The target is a WXG100 family type VII secretion target from Actinomycetes.

Target sequence: MALGLNGDELRKKSAQLSKFAADRAQHERRVAEIAGELTGTWTGTSGSAVQTALSNYLTQASDVRREEVDMSHLLSEAIAAYEGTDSDAAGSLAQSMNI

Starting minibinder sequence: LIKKLKKRIKNNKKIIKTLIKNAIKDFPDIDYSDFLKQVEKYIKRKPDEPGGPPSEIEFPKGSSKHPPLVLLRKAITEILEDILISKKAIKLLQ

Computed backbone of the complex, before any changes:
Amino acid sequence: MALGLNGDELRKKSAQLSKFAADRAQHERRVAEIAGELTGTWTGTSGSAVQTALSNYLTQASDVRREEVDMSHLLSEAIAAYEGTDSDAAGSLAQSMNI
Amino acid sequence: LIKKLKKRIKNNKKIIKTLIKNAIKDFPDIDYSDFLKQVEKYIKRKPDEPGGPPSEIEFPKGSSKHPPLVLLRKAITEILEDILISKKAIKLLQ
């Protein structure tokens, strides 16, 4: 059973996950910029291998970042349902069944 | 999510290794030994361990002669920060 302090801790965790996703997006953006600059300065088979490695980083980064955002939203919804009104309980239960 | 975060850490380490391998191949005149030790130390850092950002890692001496290596250091720095975020996220979720 969550108490008021437990609810605040869960809200803090939700905010931390959102911050992690935002920080990743910045790292992804900066890596993408660097990859663009490297295209003109590092060529050949090694340059291509570097580009492929950076592309792999950028592709995986979007998958985890999306899940961090989704988890943050799920935590916020769960907290609201747990602490919220009885009229919202049926709607929240139906949505939690999708989990 | 924890499983994907662990996989991301492993993949990011592999990506960094590939970046450095290609740097050594094309710019073999540079001694990478100290740089590699610093990168490994950062990769092993625990999420709540004190320490400076990866921009404090000294890149190999003479590497500024090769503009691609300057850019590569910046990319490695960003990916190392991503590894740390993943470790912090795992700790948060455990």
């Amino acid at each position: 059973m969550a108490l008021g302090l437990n609810g605040d801790e869960l809200r803090k965790k939700s905010a931390q996950l959102s911050k992690f996703a935002a920080d990743r997006a910045q790292h992804e953006r900066r890596v993408a910029e660097i990859a663009g600059e490297l295209t003109g300065t590092w060529t050949g088979t090694s340059g291509s291998a570097v580009q492929t490695a950076l592309s792999n980083y950028l592709t995986q980064a979007s998958d985890v970042r999306r899940e961090e955002v989704d988890m943050s939203h799920l935590l916020s919804e769960a907290i609201a349902a747990y602490e919220g009104t009885d009229s919202d309980a049926a709607g929240s239960l139906a949505q939690s069944m999708n989990i | 999510l924890i499983k994907k975060l662990k996989k991301r850490i492993k993949n990011n380490k592999k990506i960094i290794k590939t970046l450095i391998k290609n740097a050594i191949k094309d710019f073999p005149d540079i001694d990478y030994s100290d740089f590699l030790k610093q990168v490994e130390k950062y990769i092993k850092r625990k999420p709540d361990e004190p320490g400076g950002p990866p921009s404090e890692i000294e890149f190999p001496k003479g590497s500024s002669k090769h503009p691609p290596l300057v850019l590569l250091r910046k990319a490695i720095t960003e990916i190392l920060e991503d590894i740390l975020i993943s470790k912090k996220a795992i700790k948060l979720l455990q």

All structures and binding changes described here are computed predictions, not laboratory measurements.

## Design 1: L72F+K88R

With L72F+K88R, the binder is expected to bind about as tightly as the starting sequence. Phenylalanine meets the target's W42 as leucine does, and arginine takes over lysine's contact with target F20. Neither finds a new partner. The starting binder remains the parent sequence, which changes only when a design improves on it.

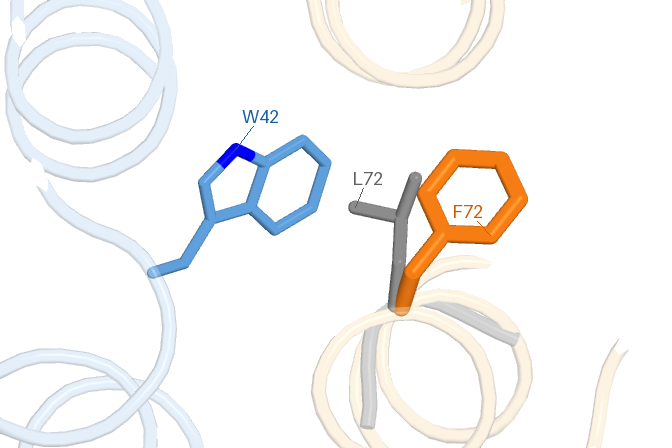
Binder edit L72F beside target W42, with the old side chain gray, the new one orange and the target residue blue. In every panel, a dashed line is a polar contact in that particular model; the discussion ignores those that don't recur across predictions.

## Design 2: N22R+A75I

The predicted effect of N22R+A75I on binding is negligible. In the binder's first helix, R22 reaches target A49 but gives up a hydrogen bond to target S46. In its third helix, I75 extends beyond the target's I34 to L38 and L54. Gain and loss may offset each other.

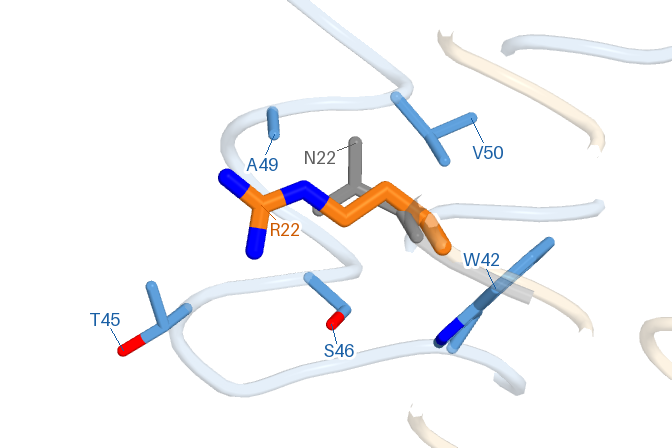
N22R with target residues W42, T45, S46, A49 and V50.

## Design 3: L92M

The binder bearing L92M is predicted to hold the target about as well as the parent sequence. Near the end of the third helix, methionine keeps leucine's contacts with target K13, Q16 and L17, and its backbone adds a hydrogen bond to K13. Either hydrophobic side chain seems adequate.

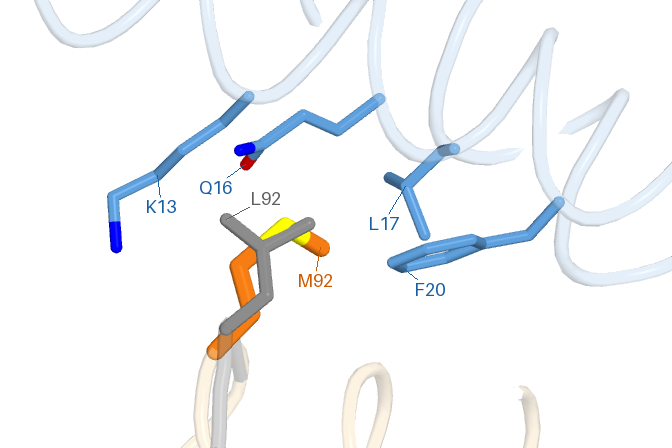
L92M among target residues K13, Q16, L17 and F20.

## Design 4: I85R+A89V

With I85R+A89V, the binder is expected to bind less tightly, and the pair is dropped. Binder I85 lies against target F20, D23 and R24. Arginine gains a salt bridge to D23 and a hydrogen bond to target H27 but leaves R24, while binder V89 adds target L17. A long, charged side chain may suit position 85 poorly, though this design cannot separate the edits.

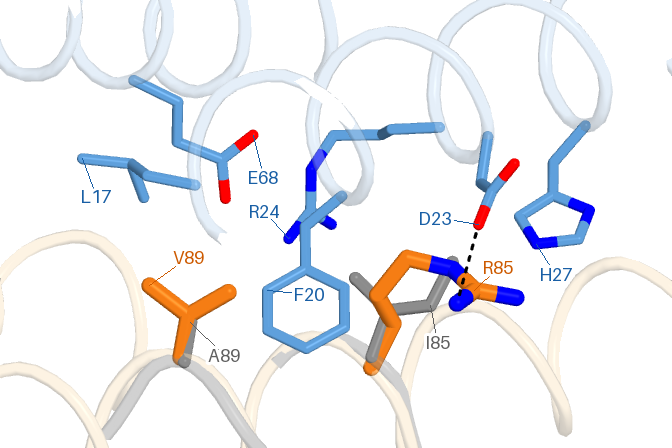
I85R+A89V with target residues L17, F20, D23, R24, H27 and E68.

## Design 5: A89L

The computed effect of A89L on binding is neutral. Alanine touches only target F20, whereas leucine also reaches L17 and E68. Meanwhile, the binder's first helix loses some contact with target Q60, A61 and V64, which may cancel any benefit of the added bulk.

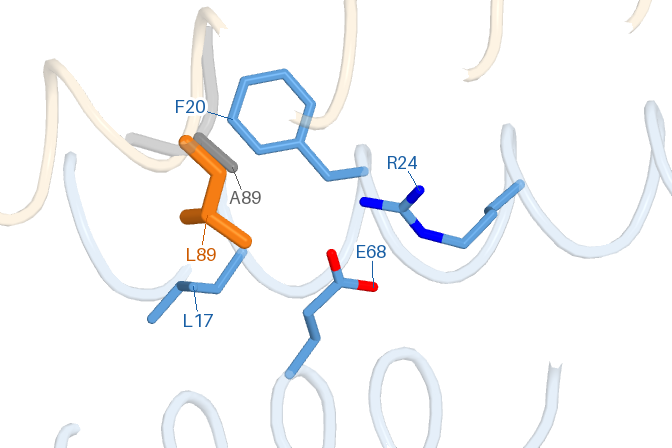
A89L beside target residues L17, F20, R24 and E68.

## Design 6: L5A+I85L

The binder bearing L5A+I85L roughly matches the parent sequence in predicted binding. Shortening binder residue 5 nearly removes its contact with target V64, which binder L1 now touches. Leucine at 85 preserves the contacts with target F20, D23 and R24, as befits a similarly sized aliphatic residue.

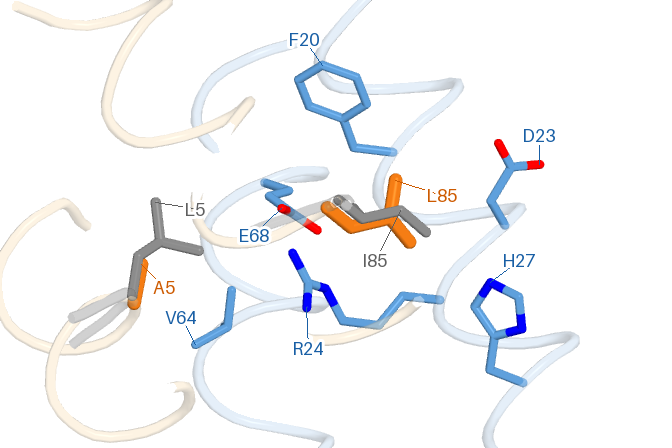
L5A+I85L with target residues F20, D23, R24, H27, V64 and E68.

## Design 7: L19P

With L19P, binding is expected to be about as tight as before. Proline keeps target V50 and exchanges L54 for A53. It usually strains a helix, and the contacts do not explain why the binder's first helix tolerates it here.

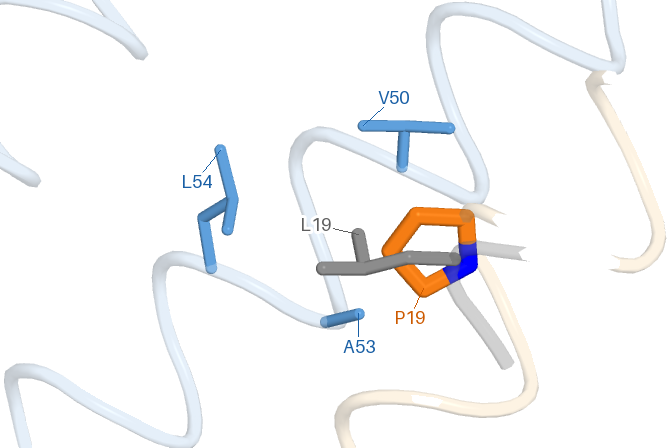
L19P facing target residues V50, A53 and L54.

## Design 8: N22Q+A75V

N22Q+A75V has no appreciable effect on modelled binding. Glutamine retains the hydrogen bond to target S46 and also touches A49, while valine adds target V31 and L54 to I34. As in design 2, broader hydrophobic contact from binder position 75 brings no evident advantage.

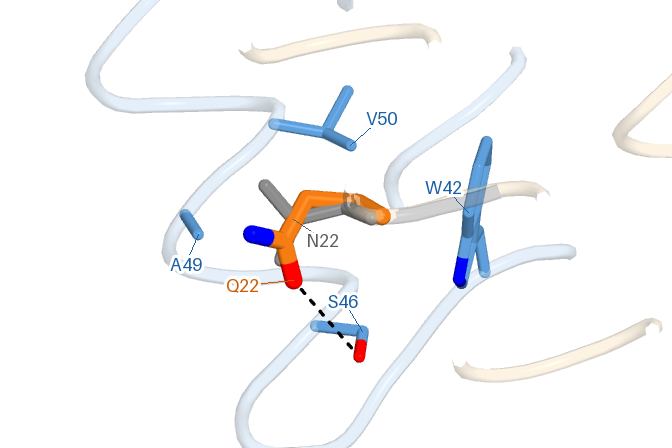
N22Q with target residues W42, S46, A49 and V50.

## Design 9: L71N+E78Q

The binder bearing L71N+E78Q is predicted to stick about as well as the parent sequence. In the third helix, asparagine keeps target L38 but loses E37. Glutamine preserves the hydrogen bond to target H27 but, being uncharged, forfeits the salt bridge to R30. That ion pair appears dispensable.

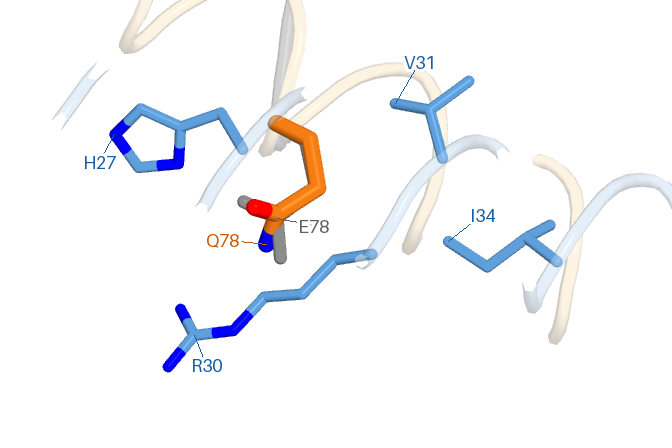
E78Q beside target residues H27, R30, V31 and I34.

## Design 10: L72V

With L72V, the expected affinity is essentially unchanged. The smaller valine still reaches target W42, suggesting that this contact does not demand an exact side-chain size.

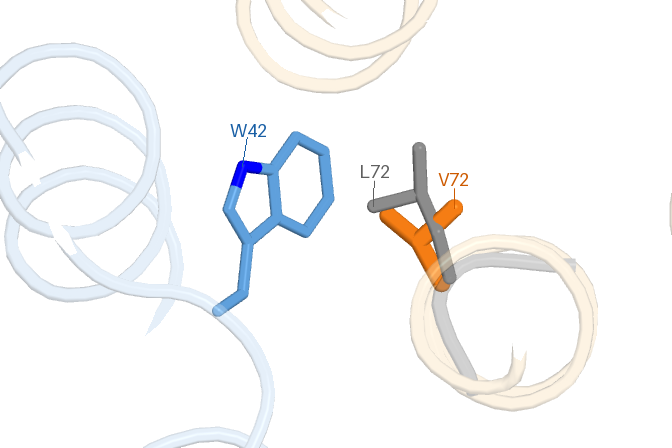
L72V next to target W42.

## Design 11: R8K

The predicted effect of R8K on binding is neutral. In the first helix, binder R8 donates hydrogen bonds to the backbone of target Q60 and A61, but also holds a positive charge close to target R24. Lysine loses those bonds while keeping both the like-charge pairing and the contact with target V64. The bonds therefore seem to contribute little.

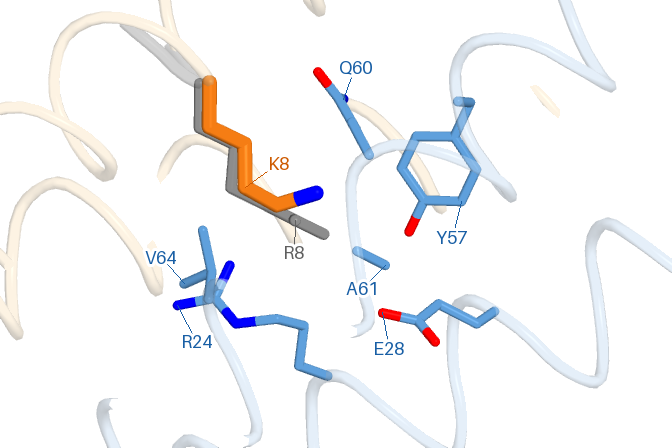
R8K among target residues R24, E28, Y57, Q60, A61 and V64.

## Design 12: L72Q

The binder bearing L72Q is computed to bind about as well as the parent sequence. Glutamine rests against target W42 as leucine does, so this position apparently accepts a polar side chain too.

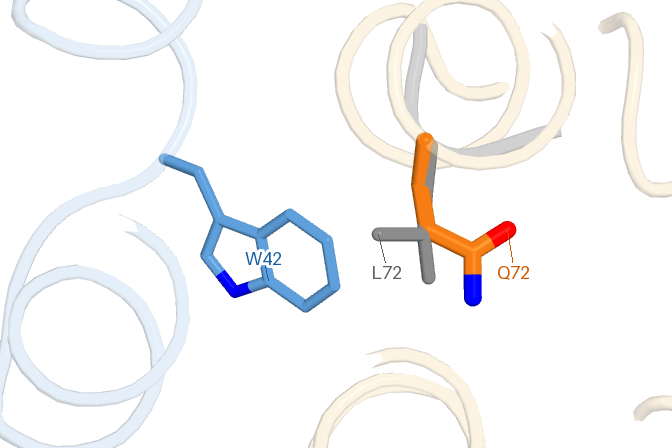
L72Q next to target W42.

## Design 13: N11E

With N11E, the binder is expected to bind about as tightly as before. Asparagine in the first helix forms a hydrogen bond with target Q60, whereas glutamate only grazes that residue. The bond may be worth little because water can satisfy the same polar groups.

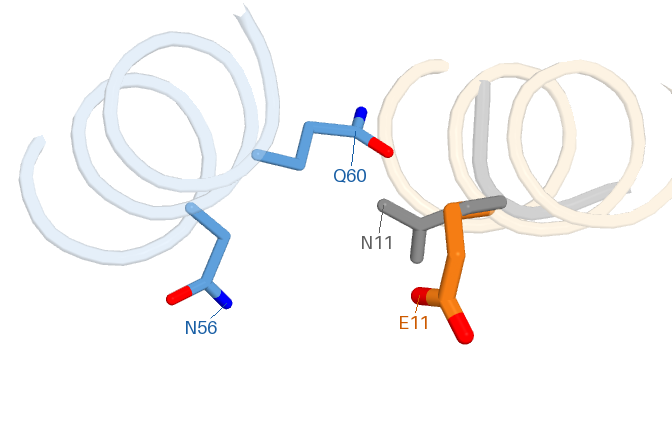
N11E with target residues N56 and Q60.

## Design 14: I85W

The predicted effect of I85W on binding is unfavorable, and the edit is discarded. Like arginine in design 4, tryptophan keeps target F20 and D23, gains a hydrogen bond to H27 and loses R24. The binder's first helix also loses hydrogen bonds to target Q60 and A61. Since leucine is tolerated, a plausible reading is that larger side chains at 85 disturb how the helices sit together.

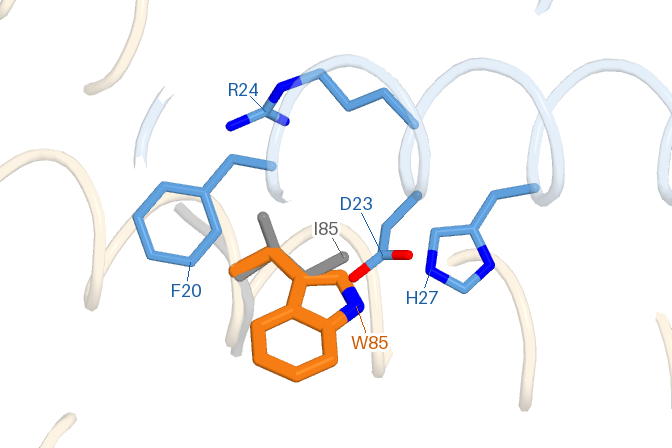
I85W against target residues F20, D23, R24 and H27.

## Design 15: R8Y

The binder bearing R8Y is predicted to hold the target better than the parent sequence, and it becomes the new parent. Tyrosine lies against target Q60, A61 and V64, without arginine's hydrogen bonds to the backbone or its charge beside target R24. Binder K4 gains a salt bridge to target D63, although binder N12 loses its hydrogen bond to Q60.

Lysine keeps the charge at position 8 and brings no improvement, so relief of repulsion is a likely explanation. The fit of the aromatic ring may also contribute.

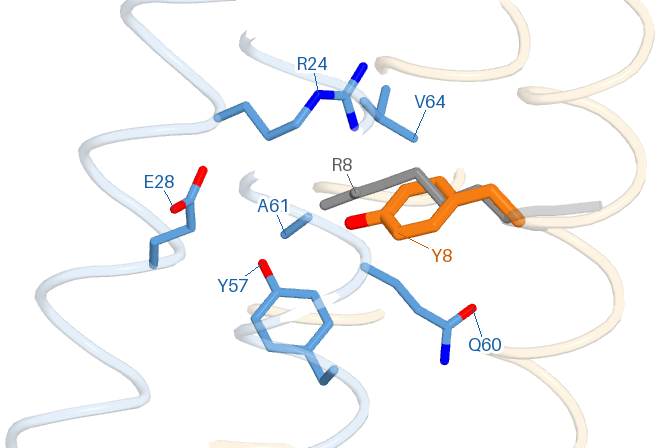
R8Y among target residues R24, E28, Y57, Q60, A61 and V64.

## Design 16: N22P+L71M

With N22P+L71M, the binder is expected to bind about as tightly as the parent sequence, which now carries Y8. Proline stays against target W42, S46 and V50 but lacks asparagine's hydrogen bond to S46. Methionine adds target I34 to E37 and L38. Neither edit is kept.

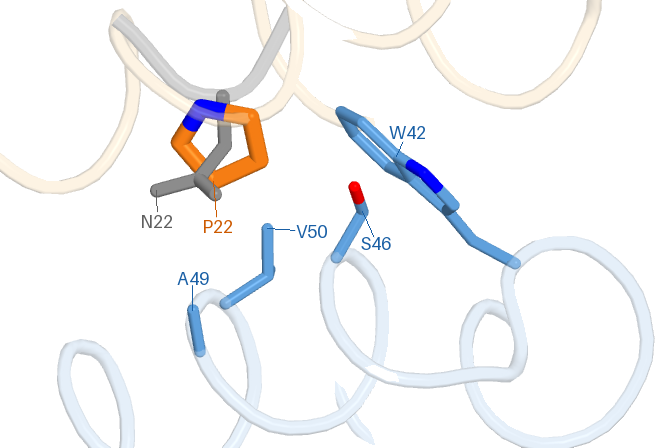
N22P with target residues W42, S46, A49 and V50.

## Design 17: D82N+L92I

The computed effect of D82N+L92I on binding is unfavorable, so the parent sequence stands. Binder D82, in the third helix, forms a salt bridge with target R24 and a hydrogen bond with target Y57. Asparagine hydrogen-bonds to both but cannot form the ion pair. Binder I92 trades close packing with target K13 for a backbone hydrogen bond. Losing the charge that complements R24 is the likelier cause, but neither edit is tested alone.

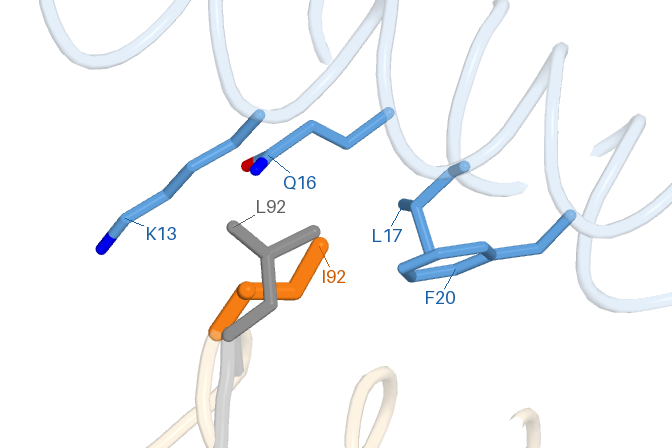
L92I among target residues K13, Q16, L17 and F20.

## Design 18: L1M+S63A

The binder bearing L1M+S63A is predicted to stick better than the parent sequence, and both edits are carried forward. At the binder's N terminus, methionine keeps leucine's contacts with target E67 and E68 but loses M71. Binder residue 63 lies in a loop and makes no lasting contact with the target as either serine or alanine. The contacts do not explain the gain, and neither edit can be credited alone.

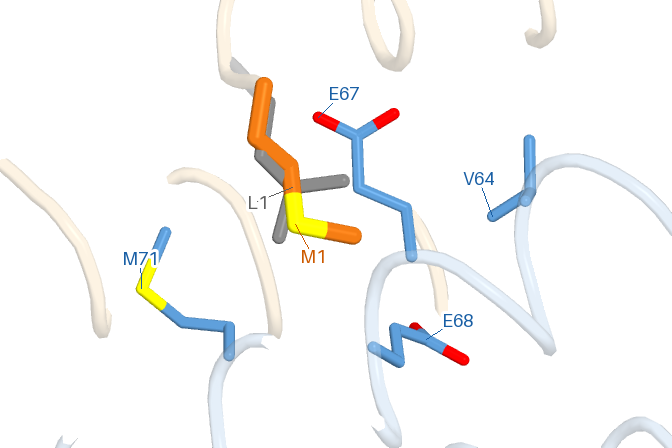
L1M beside target residues V64, E67, E68 and M71.

## What the target wants

The best design carries L1M+R8Y+S63A. It is predicted to bind far better than the starting binder, and its interface is modelled with confidence.

Final sequence: MIKKLKKYIKNNKKIIKTLIKNAIKDFPDIDYSDFLKQVEKYIKRKPDEPGGPPSEIEFPKGASKHPPLVLLRKAITEILEDILISKKAIKLLQ

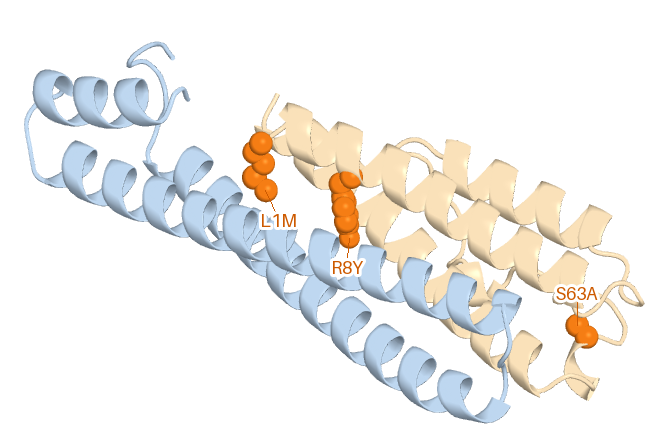
The whole final complex, with the target pale blue, the binder pale orange and the side chains that differ from the start as orange spheres.

The predictions favor a binder whose first and third helices lie along the target and respect the charge of its R24. Binder position 8 does better with neutral, aromatic tyrosine against target Q60, A61 and V64 than with arginine or lysine. Position 82 appears to want an acid that pairs with target R24, and position 85 a medium aliphatic residue, isoleucine or leucine, against target F20 and D23. Binder M1 and A63 are favored together, for reasons that remain unclear.

Binder I15 and I79 cover target Y57, and binder D26 and F27 meet target W42, but their importance is untested. Binder positions 11, 19, 22, 71, 72, 75 and 78 tolerate the substitutions tried without improving. The predictions argue against a positive charge at binder position 8, a long or bulky side chain at 85 and, less certainly, removal of the negative charge at 82.